Substitutions in a nanobody directed at an Umezawaea PIN domain protein

The binding site on this PIN domain-containing protein from Umezawaea poses a mixed chemical problem. Aliphatic side chains and prolines lie among aspartates and exposed backbone groups, so a binder must cover nonpolar surface without leaving buried polar groups unpaired.

Target sequence: MSLPRALLLDSSFLVAYERERNPRLAQAVVVQAITTDRPLIVPALSLLAAGLHLNGHHPDLSWVLDDPAGPIDVLTLSATNALETGQQAAQADPPDLVALEVAQIVVEAAGSPIVVMTYEPKLYAGTALHVIDMQPR

Starting nanobody (VHH): EVQLVESGGGLVQAGESLRLSCAASGSIANANSAGWYRQPPGKQREGVAAIKQDGSLKYAESVKGRFAISKANAKNTVYLQMNSLRPEDTAVYYCKVSLLSGIYWGQGTQVTVSS

Co-folded model of the target and the binder:
Amino acid sequence: MSLPRALLLDSSFLVAYERERNPRLAQAVVVQAITTDRPLIVPALSLLAAGLHLNGHHPDLSWVLDDPAGPIDVLTLSATNALETGQQAAQADPPDLVALEVAQIVVEAAGSPIVVMTYEPKLYAGTALHVIDMQPR
Amino acid sequence: EVQLVESGGGLVQAGESLRLSCAASGSIANANSAGWYRQPPGKQREGVAAIKQDGSLKYAESVKGRFAISKANAKNTVYLQMNSLRPEDTAVYYCKVSLLSGIYWGQGTQVTVSS
Repeated sequence: MSLPRALLLDSSFLVAYERERNPRLAQAVVVQAITTDRPLIVPALSLLAAGLHLNGHHPDLSWVLDDPAGPIDVLTLSATNALETGQQAAQADPPDLVALEVAQIVVEAAGSPIVVMTYEPKLYAGTALHVIDMQPR
Repeated sequence: EVQLVESGGGLVQAGESLRLSCAASGSIANANSAGWYRQPPGKQREGVAAIKQDGSLKYAESVKGRFAISKANAKNTVYLQMNSLRPEDTAVYYCKVSLLSGIYWGQGTQVTVSS
């Protein structure tokens, strides 16, 4: 492996980033990625889903995303791929916001050296995405 | 792999302007972000300005209103217009581009502002 994969942070990771207390595993993963110059990427629909779940209370995410030194970048939902993202999500049961989040990652990041950091690995079953399960067992 | 080359640095008097350029060897149109950092003498590298993928601009408080970041995708180039320069702006300025393939840094260009 010549370069480390970019870390894609899904909505379950973002909620954990905000809410975890003792230990703060999600925040520790972010710190380690920064110190090793590893890209940290948040899909726009993952951020939207996390915002919905957090019901507007996300001071830690707001602070880290507002930083001009910008350790975390948002992967936008491109206009060229928006209909395909909707089409992919429509195949889910139900075709909800989580399905849209997964679809954005598949459509926008396919073929890139990425790994999805998630507390919900079953959401990516049947995709070709590399996934790391953040849940301790 | 992308290589970044900064240019446009130099020695200027306080109150003058400089424009830095960062030429990329490959496409930056799909960059997650592109930006400028600086390392003042004897201090840690600090963020100066960034363009995010959604087009939003971020600036360090110390440079707001004086510096302007821009990107020309057709030229694979990121710019930093630095106006009303102060001696405390003296630093090595580095370009950074974040892609899904990795984080890339330039070699740096020296900016020295004399009083």

All structures and outcomes are computed rather than measured, with a model's score for the interface serving as a prediction of binding. Residues are numbered sequentially along each chain, without an antibody numbering scheme.

In the starting design, binder residues Ser33, Lys52 and Ser98 make polar contacts with target Asp73, while binder Asn32 and Leu100 rest against target Ile41. A script chooses the substitutions, all in the nanobody. Each mutant is built on, and compared with, the best design so far, called the parent.

1. Ser33Arg with Ser101Tyr is far inferior to the starting design by the score. In the parent, Ser33 in CDR1 hydrogen-bonds to target Asp73, and Ser101 in CDR3 grazes target Leu3 and Pro113. Both replacements are much larger and may crowd the interface, but the mutant has no reliable pose in which to check this.

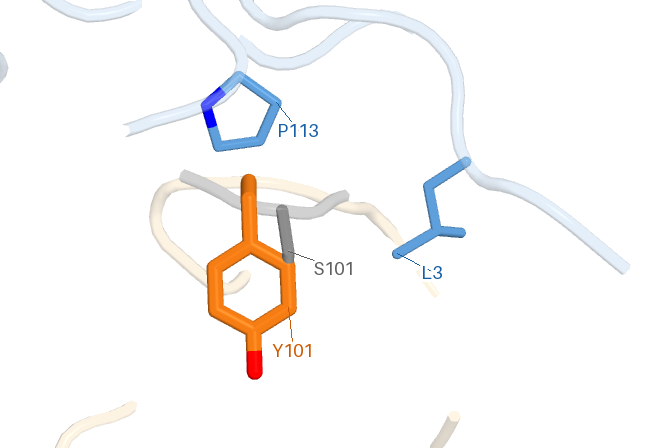
Ser101Tyr beside target Leu3 and Pro113, with the old side chain gray, the new one orange and target residues blue, as in all close-ups. These views use one predicted model apiece and draw its polar contacts as dashes; a bond that most other predictions lack is treated as absent in the text.

2. Asn32Leu, Asp54Glu and Ile103Asp together give a mutant that is superior by the score. Leu32 keeps the packing on target Ile41 and Asp73 and adds Leu75, a plausible benefit of placing a nonpolar side chain among aliphatic neighbors. Glu54 in CDR2 remains peripheral, and Asp103 in CDR3 gives up most of the isoleucine's contact with target residues 37–39. Binder Lys52 and Lys58 gain hydrogen bonds to the target backbone, while Ser33 and Tyr37 lose their hydrogen bonds. No single substitution can be credited, and all three pass into the new parent.

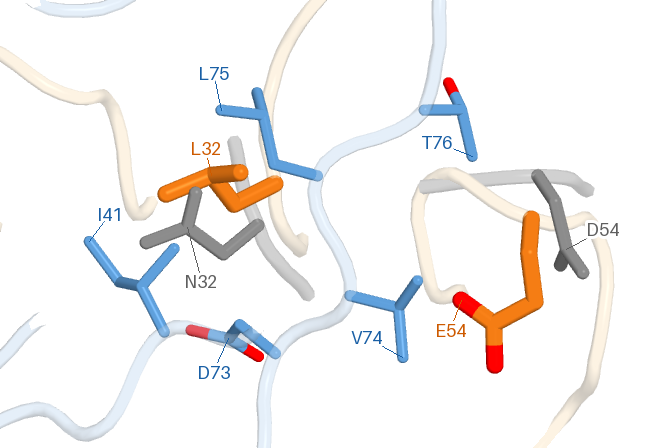
Asn32Leu and Asp54Glu with target Ile41, Asp73, Val74, Leu75 and Thr76.

3. With Ser33Asn and Ser101Asp, the design is inferior by the score. Asn33 hydrogen-bonds to target Asp73, which the parent's serine only brushes, and Asp101 sits more firmly against target Pro113. However, binder Lys58 loses its packing on target Pro68 and Gly70. That loss, or the cost of holding a carboxylate against proline, may outweigh the added bond.

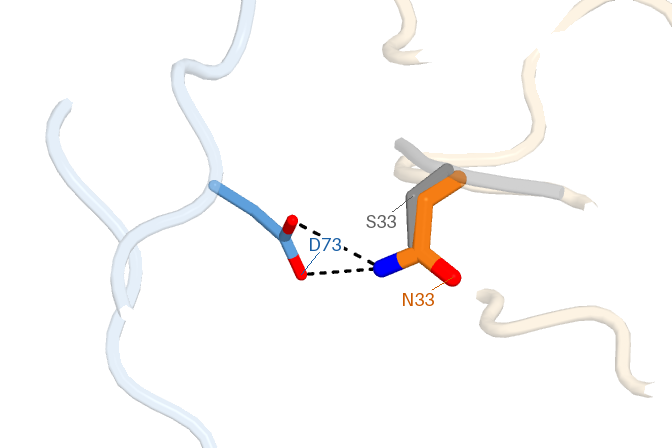
Ser33Asn next to target Asp73.

4. The score rates Leu32Phe plus Leu100Val as far inferior, and the model cannot place this mutant with confidence. The parent's Leu32 packs on target Ile41, Asp73 and Leu75, while Leu100 in CDR3 loosely covers a patch that includes target Ile41 and Ile114. Both positions stay hydrophobic, which suggests that shape matters as well as polarity.

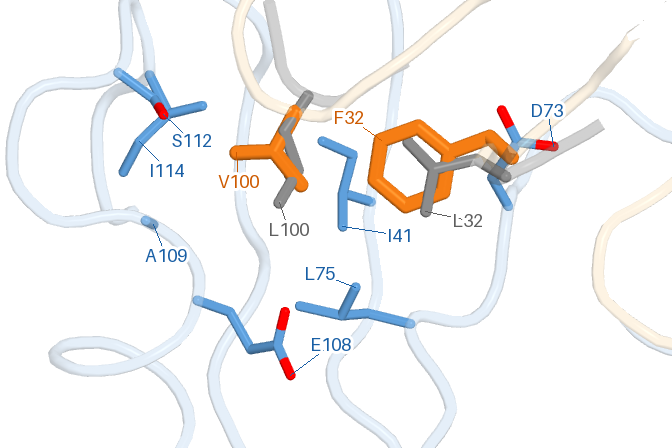
Leu32Phe and Leu100Val among target Ile41, Asp73, Leu75, Glu108, Ala109, Ser112 and Ile114.

5. Gln53Asn combined with Ser98Ile is also far inferior by the score, with an uncertain pose. Gln53 in CDR2 hydrogen-bonds to both the backbone and the side chain of target Thr76, and an amide one carbon shorter may not reach them. Isoleucine at 98 could also put unwelcome nonpolar bulk near target Asp73.

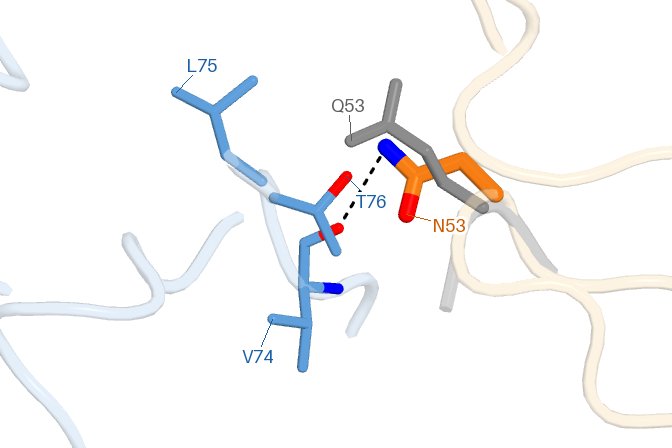
Gln53Asn alongside target Val74, Leu75 and Thr76.

6. Gln53Thr and Leu100Lys yield a far inferior design by the score. No dependable binding arrangement emerges. Threonine probably cannot reproduce the glutamine's two bonds to target Thr76, and lysine brings a charge to a largely nonpolar patch, although target Glu108 is nearby.

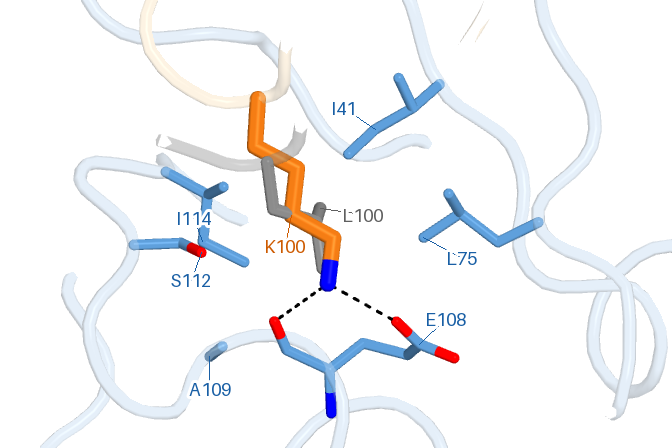
Leu100Lys with target Ile41, Leu75, Glu108, Ala109, Ser112 and Ile114.

7. The mutant carrying Leu32Val, Glu54Tyr and Leu100Tyr is far inferior by the score. Valine shortens the side chain that reaches target Leu75, and aromatic rings replace two residues that make only light contact. Without a trustworthy pose, the contacts cannot show which substitution is responsible.

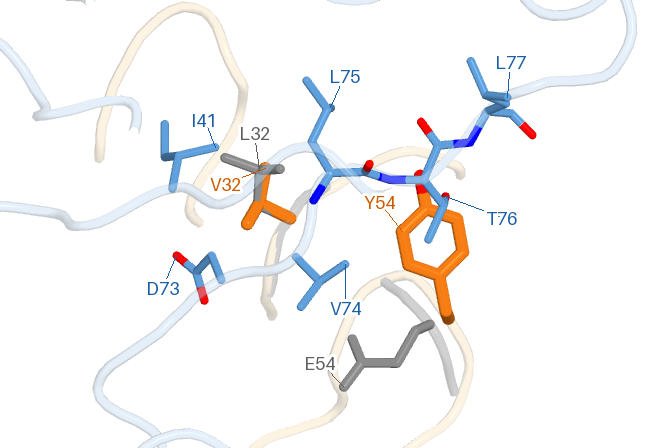
Glu54Tyr and Leu32Val, overlaid on the parent's pose, with target Ile41 and residues Asp73 to Leu77.

8. Lys52Gln, Gln53Tyr and Ser101Tyr leave the design far inferior by the score, and its placement is unresolved. The parent's Lys52 forms a salt bridge with target Asp73 and a hydrogen bond to the backbone of Gly70. Neutral glutamine cannot keep the salt bridge, and Tyr53 removes the amide that binds target Thr76, so two polar anchors are probably disturbed at once.

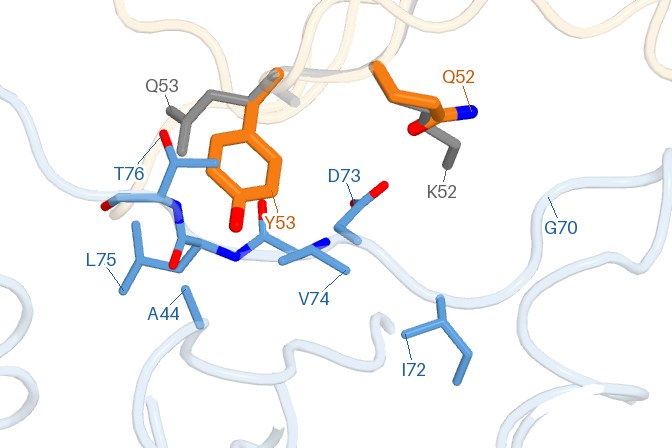
Gln53Tyr and Lys52Gln, overlaid on the parent's pose, near target Gly70, Asp73, Leu75 and Thr76.

9. For Leu32Met, Lys58Met and Asp103Leu, the score is inferior to the parent's. Met32 contacts the same three target residues as leucine, and Leu103 packs on target Pro39. Met58 in CDR2 rests on target Asp66, lacking the lysine's bond to the Leu65 backbone and its packing on Pro68 and Gly70. Binder Ser33 and Tyr37 recover their hydrogen bonds, but Lys52 loses target Gly70. The weakened hold on this target loop may explain the net decline.

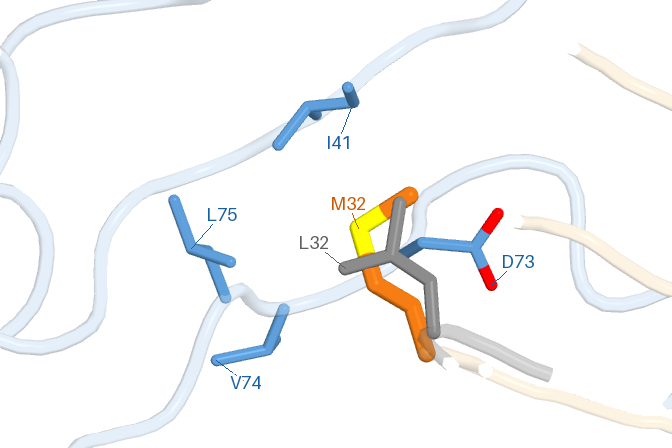
Leu32Met against target Ile41, Asp73, Val74 and Leu75.

10. Lys58Arg paired with Ser101Thr proves inferior by the score. Arg58 hydrogen-bonds to the backbone of target Leu65 and Asp67, but no longer packs on Pro68 or Gly70. Thr101, like serine, hardly engages the target. As in mutant 3, an extra hydrogen bond appears not to compensate for lost packing.

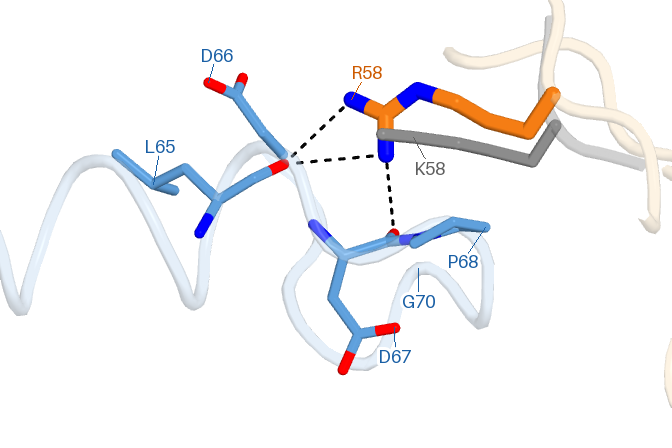
Lys58Arg beside target Leu65, Asp66, Asp67, Pro68 and Gly70.

11. By the score, Ser33Glu with Ser98Arg is far inferior, and no convincing complex is predicted. Both serines lie at the edge of target Asp73. Glutamate would be expected to repel that carboxylate, and arginine, though complementary in charge, may be too large for the space.

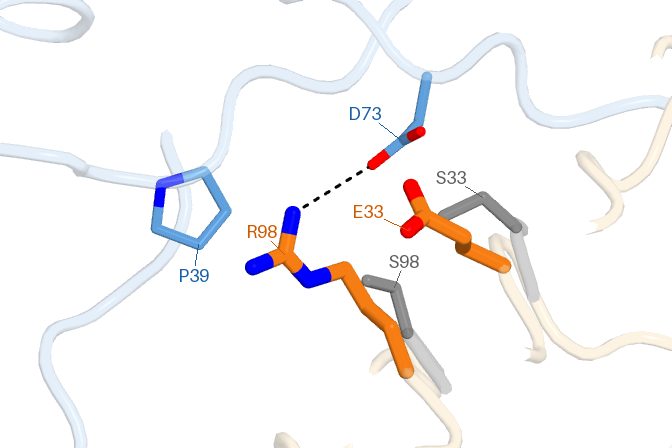
Ser98Arg and Ser33Glu with target Pro39 and Asp73.

12. Gln53Phe and Leu100Asn make the design far inferior by the score. The model finds no well-defined pose. Phenylalanine has no side-chain group to hydrogen-bond with target Thr76, and asparagine offers little nonpolar surface to target Ile41 and Ile114. Either mismatch could account for the result.

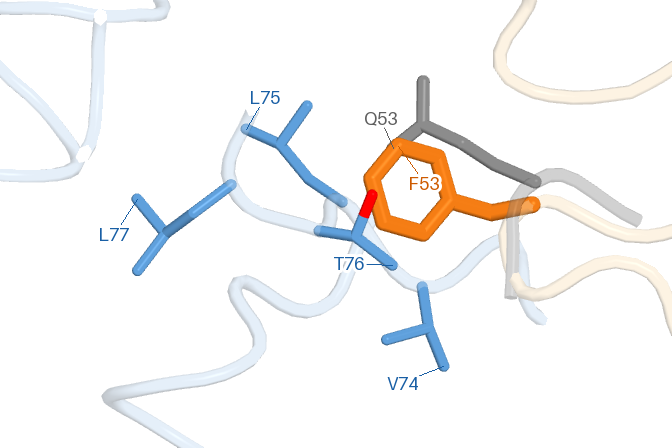
Gln53Phe, overlaid on the parent's pose, with target Val74, Leu75, Thr76 and Leu77.

13. Leu100Tyr together with Asp103Val is far superior by the score. The pose shifts, and Tyr100 packs on target Ile41, Ser112, Pro113 and Ile114, which leucine only skims. Val103 packs on target Asp37 and Pro39 and forms a backbone-to-backbone hydrogen bond with Asp37. Removing a negative charge near that aspartate may let CDR3 settle closer. Binder Ser33 and Tyr37 regain their bonds to target Asp73 and Ala69, while Leu32 loses target Leu75 and Lys52 loses Gly70. Tyr100 also occurs in mutant 7, so any benefit from it seems to depend on the accompanying residues. Both substitutions are carried into the new parent.

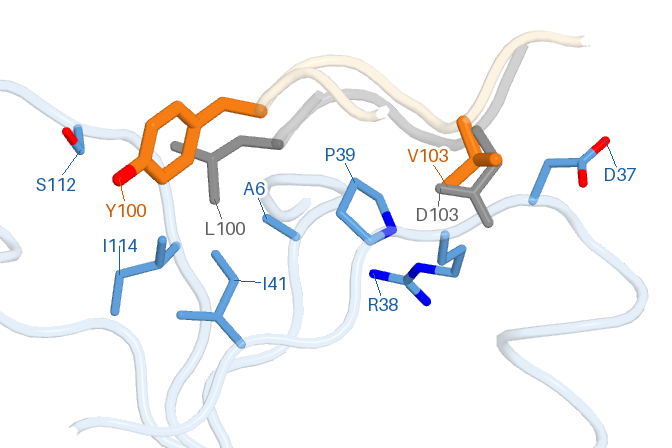
Leu100Tyr and Asp103Val, with the previous binder overlaid on the new pose, near target Asp37, Arg38, Pro39, Ile41, Ser112 and Ile114.

14. Lys58Met with Lys96Thr is far inferior to this parent by the score. Met58 preserves the packing on target Pro68. Lys96 in CDR3 donates hydrogen bonds to the backbone of target Ala69 and Gly70, whereas the short Thr96 makes no stable contact. Binder Gln53 also loses target Leu75 and its bond to the Thr76 backbone. The contacts point toward Lys96 as the larger loss, though it is not tested alone.

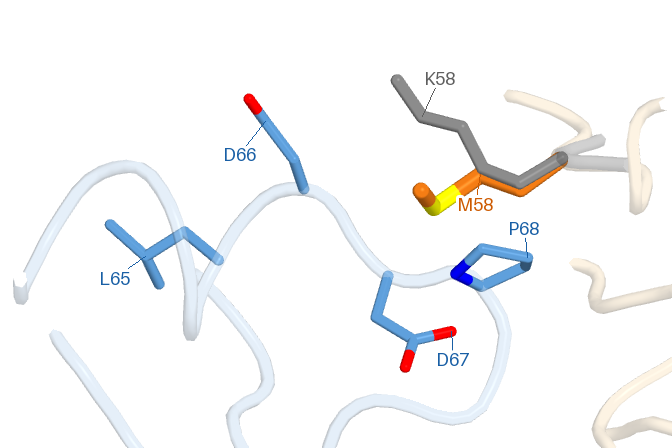
Lys58Met beside target Leu65, Asp66, Asp67 and Pro68.

15. The score for Glu54Gln, Leu99Ile and Gly102Trp is far inferior, and the predicted pose is unreliable. All three original residues touch the target only lightly. Gly102 lies near target Arg5, Asp37 and Pro39, where tryptophan could clash or distort CDR3, but the two milder substitutions cannot be excluded as causes.

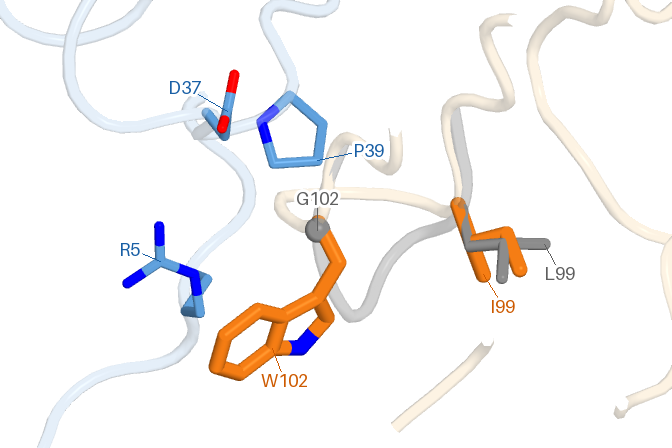
Gly102Trp and Leu99Ile, overlaid on the parent's pose, with target Arg5, Asp37 and Pro39.

16. Leu32Asn, Glu54Asp and Tyr100Leu produce a far inferior mutant by the score, without a credible pose. These reversions withdraw the leucine from target Ile41 and Asp73 and the tyrosine ring from target Ile41 and residues 112–114. Only Val103 now differs from the starting design, so valine alone does not appear sufficient for the parent's advantage.

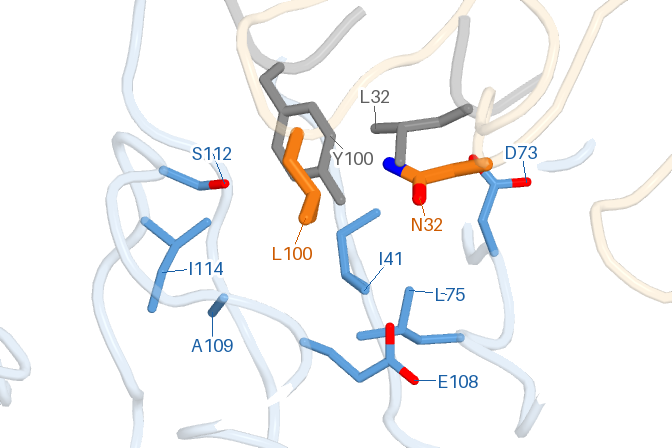
Tyr100Leu and Leu32Asn among target Ile41, Asp73, Leu75, Glu108, Ala109, Ser112 and Ile114.

Mutant 13 is the best design overall. It carries Asn32Leu, Asp54Glu, Leu100Tyr and Ile103Val relative to the starting design, is far superior to it by the score, and has a confidently predicted interface.

Final sequence: EVQLVESGGGLVQAGESLRLSCAASGSIANALSAGWYRQPPGKQREGVAAIKQEGSLKYAESVKGRFAISKANAKNTVYLQMNSLRPEDTAVYYCKVSLYSGVYWGQGTQVTVSS

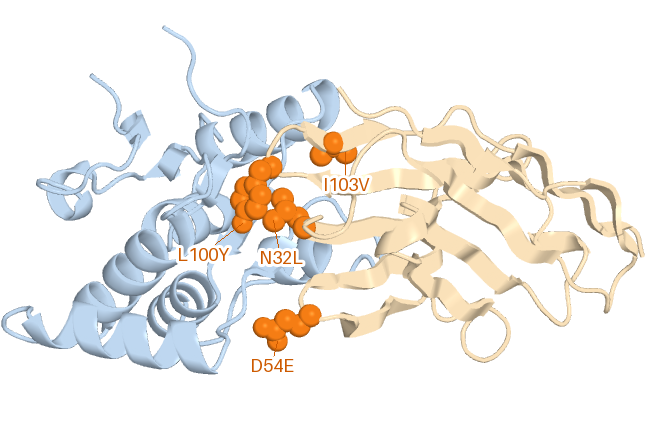
The final complex, with the target pale blue, the binder pale orange and side chains that differ from the start shown as orange spheres.

For this target, the predictions favor fitted nonpolar packing supported by a few polar anchors. The preferred combination places leucine at binder position 32 against target Ile41, tyrosine at 100 across Ile41 and residues 112–114, and valine at 103 against Asp37 and Pro39. Target Asp73 is met by the small hydroxyl of Ser33 and the charge of Lys52. Binder Gln53 reaches target Thr76, Lys96 bonds to the backbone of Ala69 and Gly70, and Lys58 packs on Pro68. The binder's framework residues Tyr37 and Trp105, which are never varied, hydrogen-bond to target Ala69 and Asp37, respectively.

The predictions disfavor replacing Gln53 or these lysines, adding bulk or charge at binder positions 33, 98, 101 and 102, putting small or charged residues at 100, and trading packing for an extra hydrogen bond. Because every mutant combines substitutions, these preferences are better supported as combinations than as rules for single positions.